Nanobody substitutions against an ANTAR domain-containing protein

The target, an ANTAR domain-containing protein from Pseudomonadota: MSSAPSLLRELKGLRVLVIHPVDAEARVVLDQLQRIGCIVEQCWPVPERLPEDTDVVLLAVELSQRLNTQSLVEGLSEQAPPIIAVVGYENPSMLQLVLETQPAAVIERPLRPFGLLTQLLMARAAWRARIDMLAQLRKLQTRQPAVSKISMAKALLMARHRIGENDAHRRLQRDAMASRSSMEAVAQSIIDAGLPPTSE

The starting binder, a nanobody of 118 residues: EVQLVESGGGLVQPGRSLTLSCAASGFIVSFARMGWYRQAPGKQRELVAAIFRGNTKYADSVKGRFTISRDNAKNSIYLQMNSLRPEDTALYYCARIYGGYDGDYYVWGQGTQVTVSS

The predicted pose of the binder on its target:
Amino acid sequence: MSSAPSLLRELKGLRVLVIHPVDAEARVVLDQLQRIGCIVEQCWPVPERLPEDTDVVLLAVELSQRLNTQSLVEGLSEQAPPIIAVVGYENPSMLQLVLETQPAAVIERPLRPFGLLTQLLMARAAWRARIDMLAQLRKLQTRQPAVSKISMAKALLMARHRIGENDAHRRLQRDAMASRSSMEAVAQSIIDAGLPPTSE
Amino acid sequence: EVQLVESGGGLVQPGRSLTLSCAASGFIVSFARMGWYRQAPGKQRELVAAIFRGNTKYADSVKGRFTISRDNAKNSIYLQMNSLRPEDTALYYCARIYGGYDGDYYVWGQGTQVTVSS
């Protein structure tokens, strides 16, 4: 087990956006994140888009913000930071909204300091692994013909949305039909949006 | 509901000082990027000063004359304007800034007028 200073060093400088109403629990979270060395920003209501320098989002999921939350998530790129969803109780509408945020983790209230730190570390590790995998897929795509582009785009959709190959394929077909484009063109667009810029 | 309310503007003579205040509600100023912007008639709104955590940034035209500060207990920011010049005449806005150095977007207050003339 790594020492506490080693684990906290990994969190130092991490830019955390806390999308949460102003209340006593928010203050505790903000103070805790600041104490461990995170660069913490708080906002409410749910913003239209994320600041580009955000590393992790802690998002209070509330039905009063359903439309804003849906709009924010729909605008996220493949390289968007992980979302940690914070929930207070569960019903069908709340569960659906939580799942729509495609969270890296879900934390039930009340927020506990150790649980929060663990979730931050796990969310960043998972995000890093996904970004590294996308970079490797980009390298393969630059060496491959059009058929490989379609396969790569399906892999990206499968990874991002956690869906099967058939669902990814249907999504590509639907997008191609809607945009009146070839499958290859749509696949290239997905690849470009989901991978780091090609190195020279 | 996010609200930013500026106050402290007015008519002052060149060389004098003025302090602007901005009271914020709906979010926590100490965990936000905040700034003062100004807009002279017929000109674009420009950054005057910004504050985030312990870091401040100033436009070149106001460095050494203006100071931005924050009072966390009052959830407010301030702009101390010293050695005022006629070219400082503008409508001054408090802003919540989202994003990095250049900001991605903003929430604005209503503005407070500062007029520097004889």

The site centred on a target strand running from Ile39 to Cys43, flanked by a helix and loops. From the binder's first recognition loop, CDR1, Ile28 and Phe31 packed against the strand and helix. From CDR2, Phe52 and Arg53 rested on target Ile39. Binder Arg33 in CDR1 and Arg96 in CDR3 paired with target Glu41, while binder Tyr105 reached target Arg49. Numbering is sequential along each chain and follows no antibody scheme.

Nothing here was measured; every structure and outcome was predicted. Each round made one substitution in the parent, meaning the best binder up to that point.

Round 1 changed Ser30 to Glu in CDR1, where the serine had no steady contact with the target. When the glutamate was introduced, the complex was predicted to be far tighter, and this variant became the parent. Glu30 formed a salt bridge with Arg27 on the target helix, which probably outweighed its closeness to the like-charged target Asp31. Elsewhere, binder Phe52 gained packing on target Glu41, binder Ile28 lost its packing on target Arg27, and binder Arg53 lost a hydrogen bond to the backbone of target Cys38.

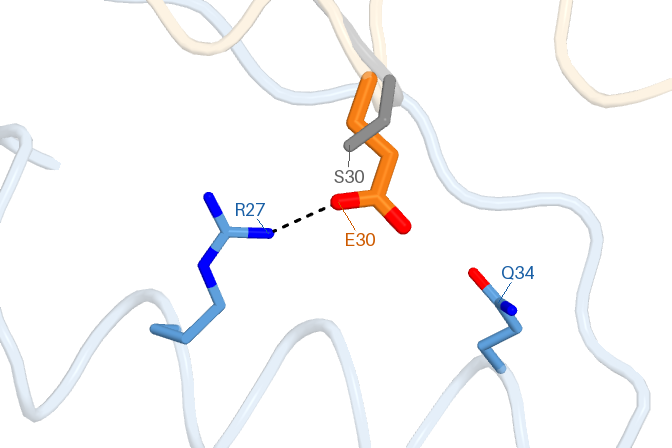
Ser30 to Glu, with the old side chain in gray, the new one in orange, and target Arg27 and Gln34 in blue. Here and below, any dashes link polar atoms that lie close in one sampled model; the description keeps to bonds found in a majority of the models.

Round 2 changed Tyr105 to Asp in CDR3. The tyrosine lay against target Arg49 and hydrogen-bonded to its backbone. With this variant, binding was expected to decrease, so the parent was kept. Asp105 made neither contact and sat near target Glu48. Lost ring packing and repulsion between the carboxylates were both plausible causes.

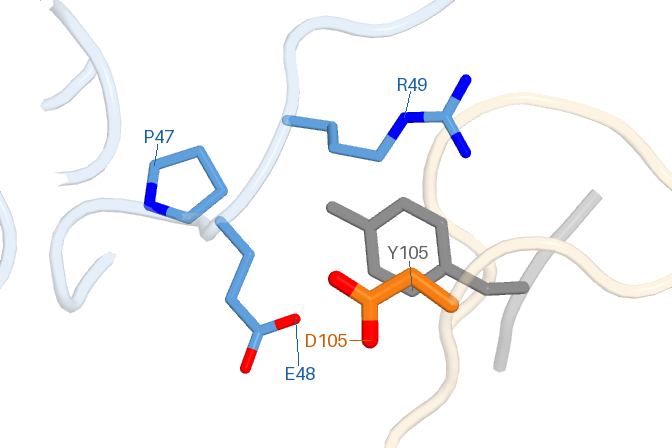
Tyr105 to Asp, with target Pro47, Glu48 and Arg49.

Round 3 changed Arg33 to Tyr in CDR1. The arginine packed against target Glu41 and formed a salt bridge with it. The predicted effect on binding was about neutral, and the parent stood. Tyr33 kept the packing without the charge pair, while binder Phe52 lost contact with the same glutamate. Compensation may have come from CDR3, where the Gly99 backbone gained a hydrogen bond to target Glu41 and Asp104 paired with target Arg49.

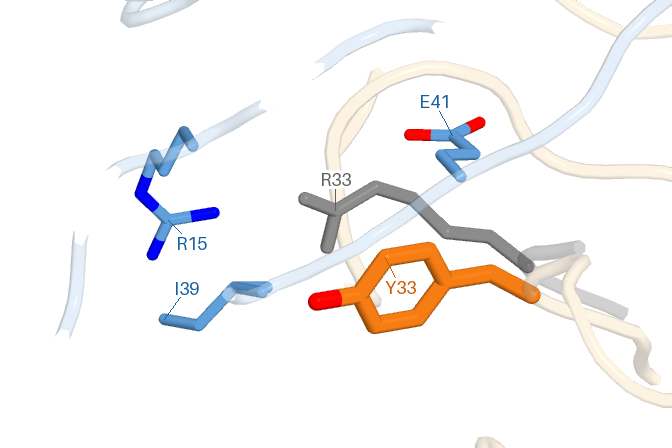
Arg33 to Tyr, with target Arg15, Ile39 and Glu41.

Round 4 changed Phe31 to Thr in CDR1. The phenylalanine packed against target Leu30, Gln34, Val40, Glu41 and Gln42, and shared a backbone-to-backbone hydrogen bond with Gln42. Introducing threonine gave a steep decline in predicted binding, and the substitution was dropped. The variant could not be placed on the target with confidence. A short, branched side chain probably could not fill the space between helix and strand as the ring had.

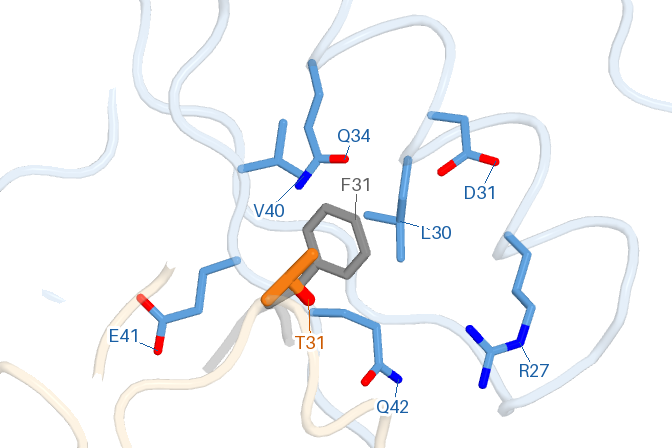
Phe31 to Thr, with target residues including Leu30, Gln34, Val40 and Gln42.

Round 5 changed Gly100 to Ala in CDR3, where the glycine only grazed target Glu52. In terms of modelled binding, alanine left the binder on par with the parent, which was retained. Ala100 had no lasting contact with the target, so the added methyl group apparently found nothing there to pack against.

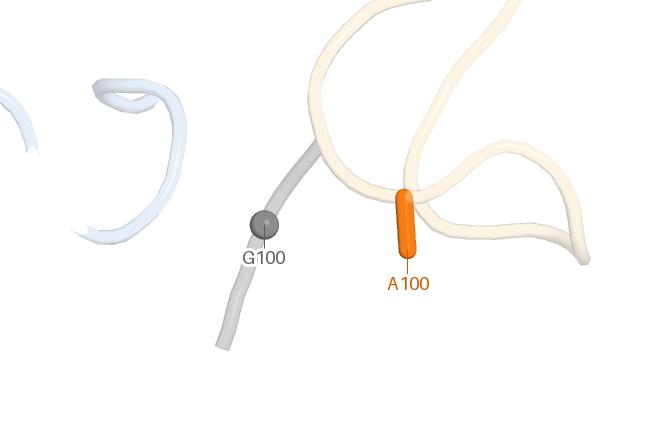
Gly100 to Ala, with the old binder laid onto the new pose and no target residue close enough to draw.

Round 6 changed Ile28 to Leu in CDR1. The isoleucine packed against target Val22 and Gln42, and its backbone hydrogen-bonded to the latter. With the binder carrying leucine, affinity was predicted to hold roughly steady, and Ile28 stayed. Leu28 kept the hydrogen bond and the Val22 contact, and leaned on target Arg27 in place of Gln42. An aliphatic side chain of the same size seemed to serve equally well.

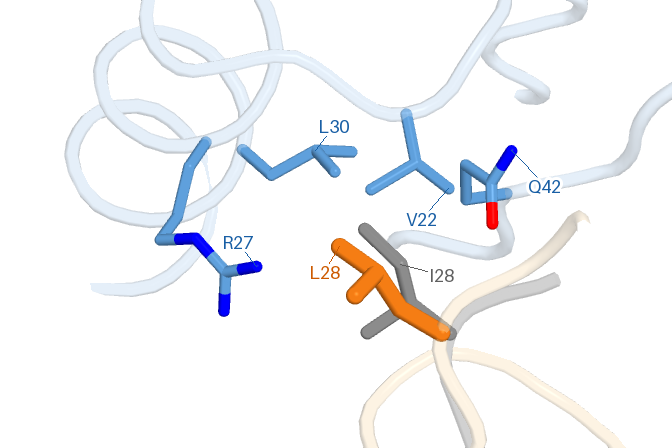
Ile28 to Leu, with target Val22, Arg27, Leu30 and Gln42.

Round 7 changed Phe27 to Asn in CDR1. The phenylalanine made only glancing contact with target Val22 and Gln42. When asparagine was introduced, the computed complex was far weaker, and the parent was kept. No reliable binding arrangement emerged, and such light contacts did not explain so large a loss. The ring may have supported the shape of CDR1, as aromatic residues at this position often do in antibodies.

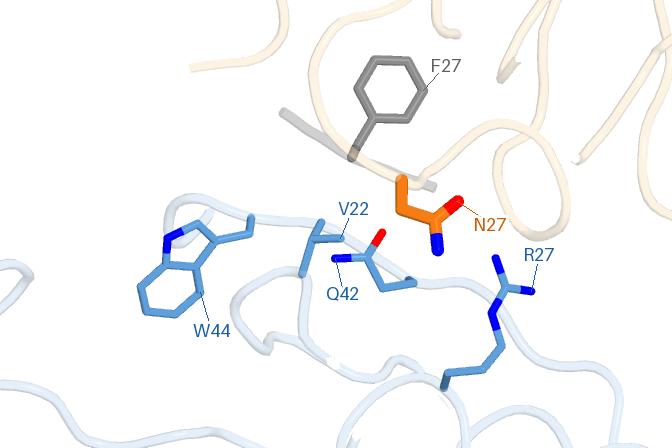
Phe27 to Asn, with the variant laid onto the parent's pose beside target Val22, Arg27, Gln42 and Trp44.

Round 8 changed Gly99 to Arg in CDR3. The glycine brushed Leu50, Pro51 and Glu52 in a target loop. For this variant, binding was expected to increase, and it became the new parent. Arg99 formed a salt bridge with target Asp53 and a main-chain hydrogen bond with the backbone of target Glu52, while binder Arg96 gained packing on target Cys43. A long, positive side chain likely suited this acidic stretch and helped hold the loops together.

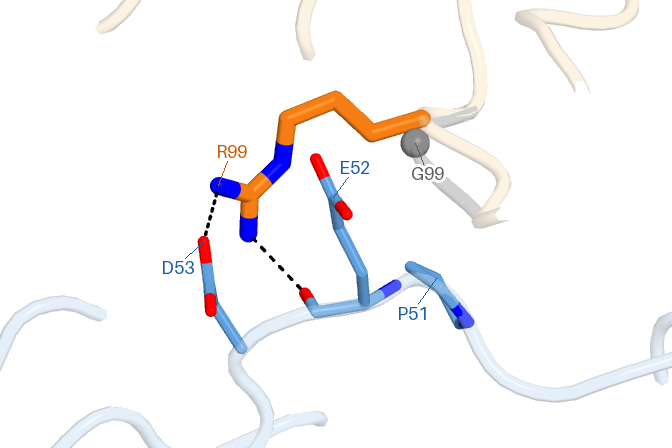
Gly99 to Arg, with target Pro51, Glu52 and Asp53.

Round 9 changed Phe31 to Tyr. The ring still lay between target Leu30 and Gln34 on the helix and Val40 through Gln42 on the strand. The computed effect on binding was essentially neutral, so phenylalanine remained. Tyr31 preserved all of its predecessor's contacts and added a hydrogen bond to target Asp31. That bond may only have repaid the cost of taking the hydroxyl out of water.

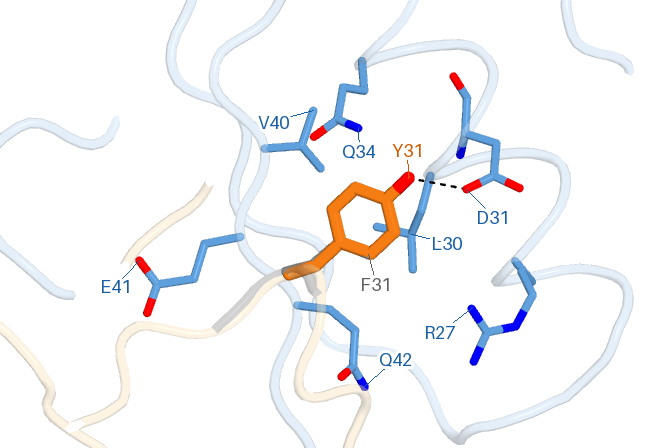
Phe31 to Tyr, with target residues including Leu30, Asp31, Gln34 and Gln42.

Round 10 changed Ile97 to Tyr in CDR3, where the isoleucine scarcely reached target Glu41. Introducing tyrosine gave no real shift in predicted binding, and it was not carried forward. Tyr97 touched that glutamate just as lightly, although binder Arg33 gained packing against it. The larger side chain apparently added little at the interface.

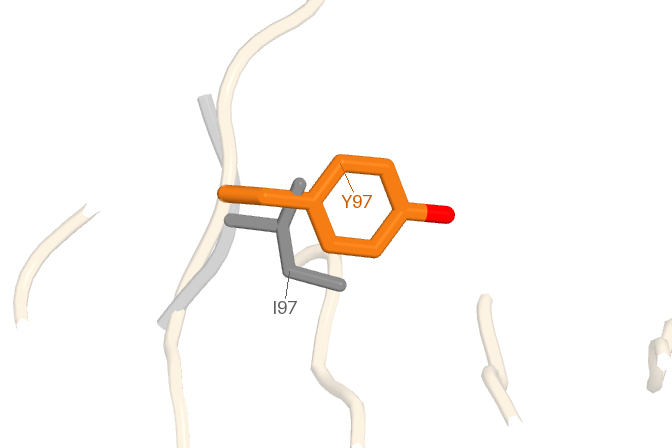
Ile97 to Tyr, with no target residue near enough to draw.

Round 11 changed Phe31 to Ser, replacing the ring that spanned the target's helix and strand. In terms of predicted binding, serine made the binder far inferior to the parent, which stood. The variant had no trustworthy pose from which to read contacts. Taken with threonine and tyrosine, this suggested that the position needed a large ring, and that a hydroxyl was acceptable as long as the ring remained.

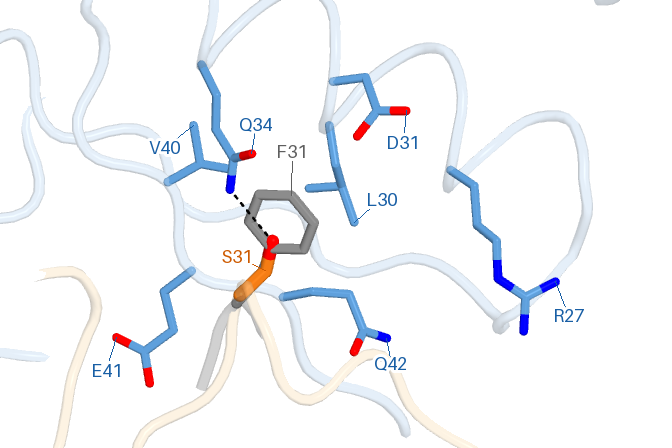
Phe31 to Ser, with target residues including Leu30, Gln34, Val40 and Gln42.

Round 12 changed Gly103 to Gln in CDR3. The glycine made only marginal contact with target Arg49. With the binder carrying glutamine, affinity was expected to stay about level, and the parent was unchanged. Gln103 found no steady partner, perhaps because it faced solvent. Binder Arg33 gained a salt bridge with target Asp53, without evident net benefit.

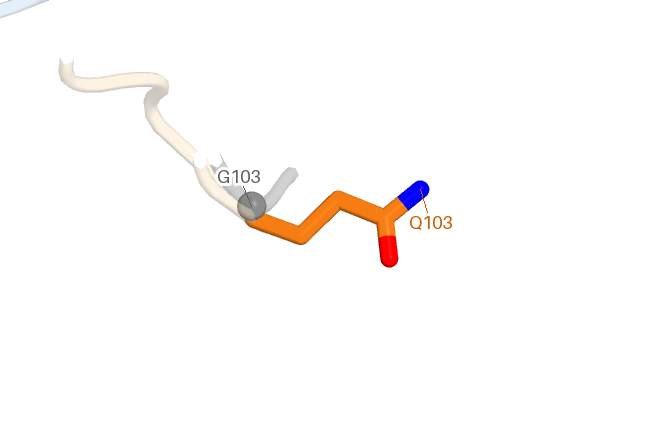
Gly103 to Gln, with no target residue near enough to draw.

Round 13 changed Tyr98 to Phe in CDR3, where the tyrosine rested on target Cys43. When phenylalanine was introduced, the modelled complex was tighter, and the variant became the parent. Phe98 rested on the same cysteine, so the contacts did not account for the gain. One possibility was that a ring without a hydroxyl was easier to bury against this largely nonpolar residue.

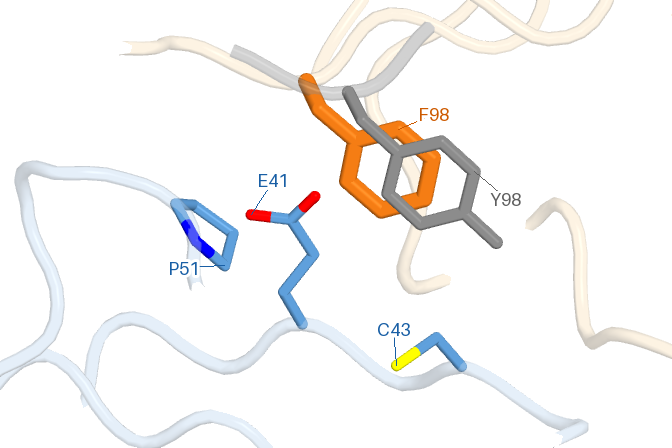
Tyr98 to Phe, with target Glu41, Cys43 and Pro51.

Round 14 changed Arg96 to Ser in CDR3. The arginine engaged the target strand through a salt bridge with Glu41, a hydrogen bond to the Gln42 backbone and packing on Cys43. Once serine took its place, binding was expected to decrease relative to the parent, so Arg96 was kept. Ser96 made no stable contact with the target, presumably being too short to reach the strand and lacking the charge to pair with it.

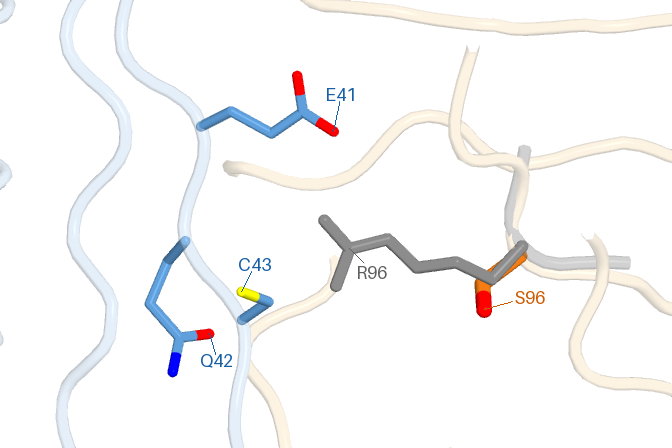
Arg96 to Ser, with target Glu41, Gln42 and Cys43.

Round 15 changed Glu30 to Arg. The binder's glutamate paired with target Arg27 and lay near target Asp31. The predicted effect on binding was strongly detrimental, and the glutamate stayed. No dependable placement was found for the variant. Reversing the charge removed the salt bridge and probably set up repulsion with target Arg27, which any attraction to Asp31 apparently failed to offset.

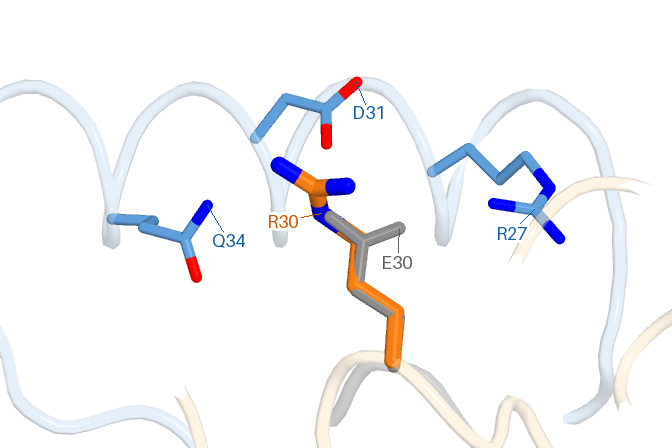
Glu30 to Arg, with the variant laid onto the parent's pose beside target Arg27, Asp31 and Gln34.

Round 16 changed Ile28 to Ala. The isoleucine still sat against target Val22 and Gln42, with its backbone bonded to that glutamine. Introducing alanine gave a large decline in computed binding, and the parent was retained. Ala28 kept the hydrogen bond and touched Val22, but lost the Gln42 packing and, unlike leucine, gained nothing in exchange. A methyl group likely buried too little nonpolar surface.

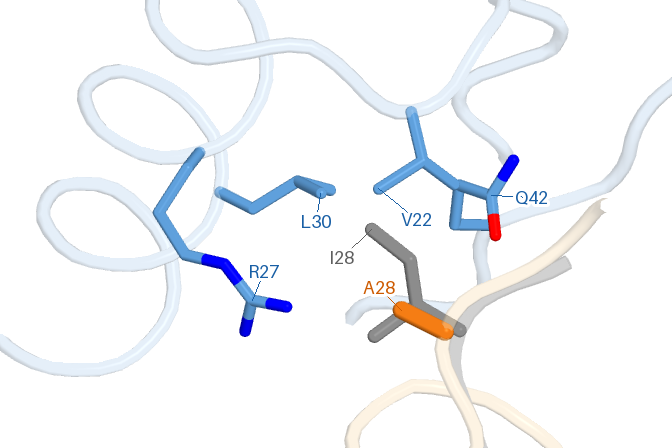
Ile28 to Ala, with target Val22, Arg27, Leu30 and Gln42.

Round 17 changed Ile28 to Thr, starting from the same contacts with target Val22 and Gln42. In terms of expected binding, threonine left the binder far behind the parent, and it was set aside. Thr28 held only the backbone hydrogen bond to Gln42. Threonine shares isoleucine's branching but is smaller and polar, so hydrophobic bulk appeared to matter more than branching.

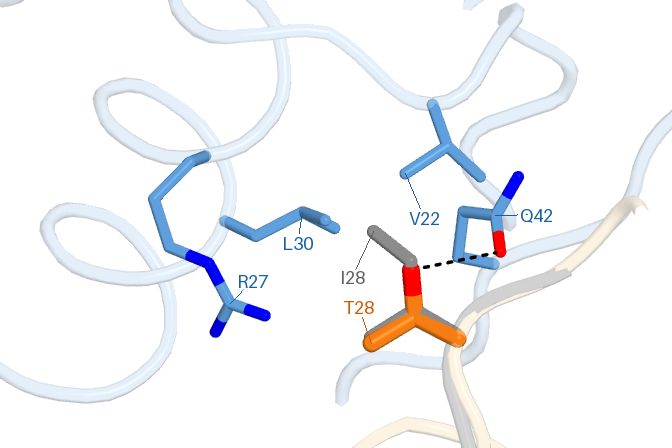
Ile28 to Thr, with target Val22, Arg27, Leu30 and Gln42.

Round 18 changed Glu30 to Trp, replacing the carboxylate that paired with target Arg27 near Asp31. With the binder carrying tryptophan, affinity was predicted to fall sharply, and the parent was kept. How the variant would sit on the target remained uncertain. The neutral indole could not form the salt bridge, and its bulk may also have crowded the helix.

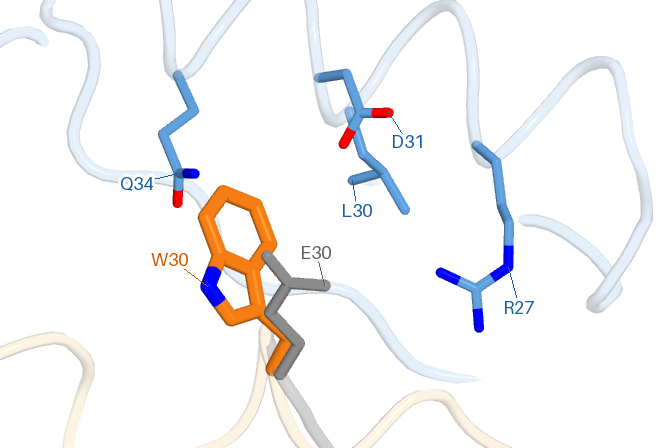
Glu30 to Trp, with the variant laid onto the parent's pose beside target Arg27, Leu30, Asp31 and Gln34.

The best design overall was the variant from round 13, which combined Ser30 to Glu, Gly99 to Arg and Tyr98 to Phe. It was predicted to bind far better than the starting nanobody, and its interface was modelled with confidence.

Its sequence: EVQLVESGGGLVQPGRSLTLSCAASGFIVEFARMGWYRQAPGKQRELVAAIFRGNTKYADSVKGRFTISRDNAKNSIYLQMNSLRPEDTALYYCARIFRGYDGDYYVWGQGTQVTVSS

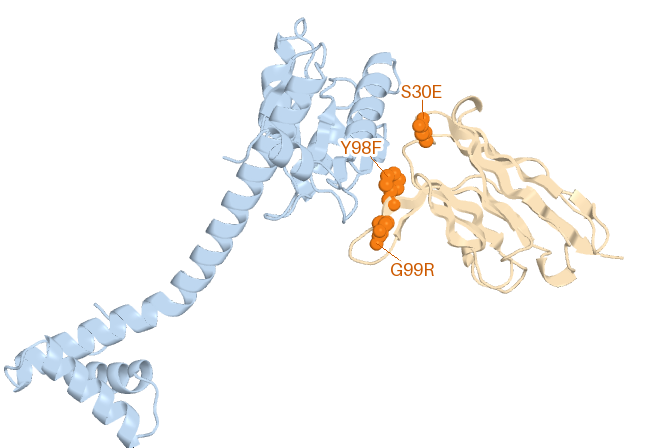
The whole final complex, with the target in pale blue, the binder in pale orange and the side chains that differ from the start as orange spheres.

Against this target, the predictions favored a CDR1 that combined hydrophobic packing with a well-placed negative charge. Binder position 28 called for a large aliphatic side chain, Ile or Leu, against target Val22. Position 31 called for an aromatic ring, Phe or Tyr, between the target's helix and strand, and position 30 did best with Glu facing target Arg27. Binder Phe27 was also worth keeping despite its slight contact.

In CDR3, the predictions favored Arg at positions 96 and 99, facing target Glu41 and Asp53 respectively, along with Phe at 98 on target Cys43 and Tyr at 105 on target Arg49. Binder positions 33, 97, 100 and 103 each tolerated the one substitution tried. In the final complex, binder Phe52 and Arg53 lay on target Ile39 and binder Tyr101 on target Glu52, but their importance went untested. The choices to avoid, by these predictions, were small side chains at binder positions 28 and 31, Arg or Trp at 30, Asn at 27, Ser at 96, and Asp at 105 beside target Glu48.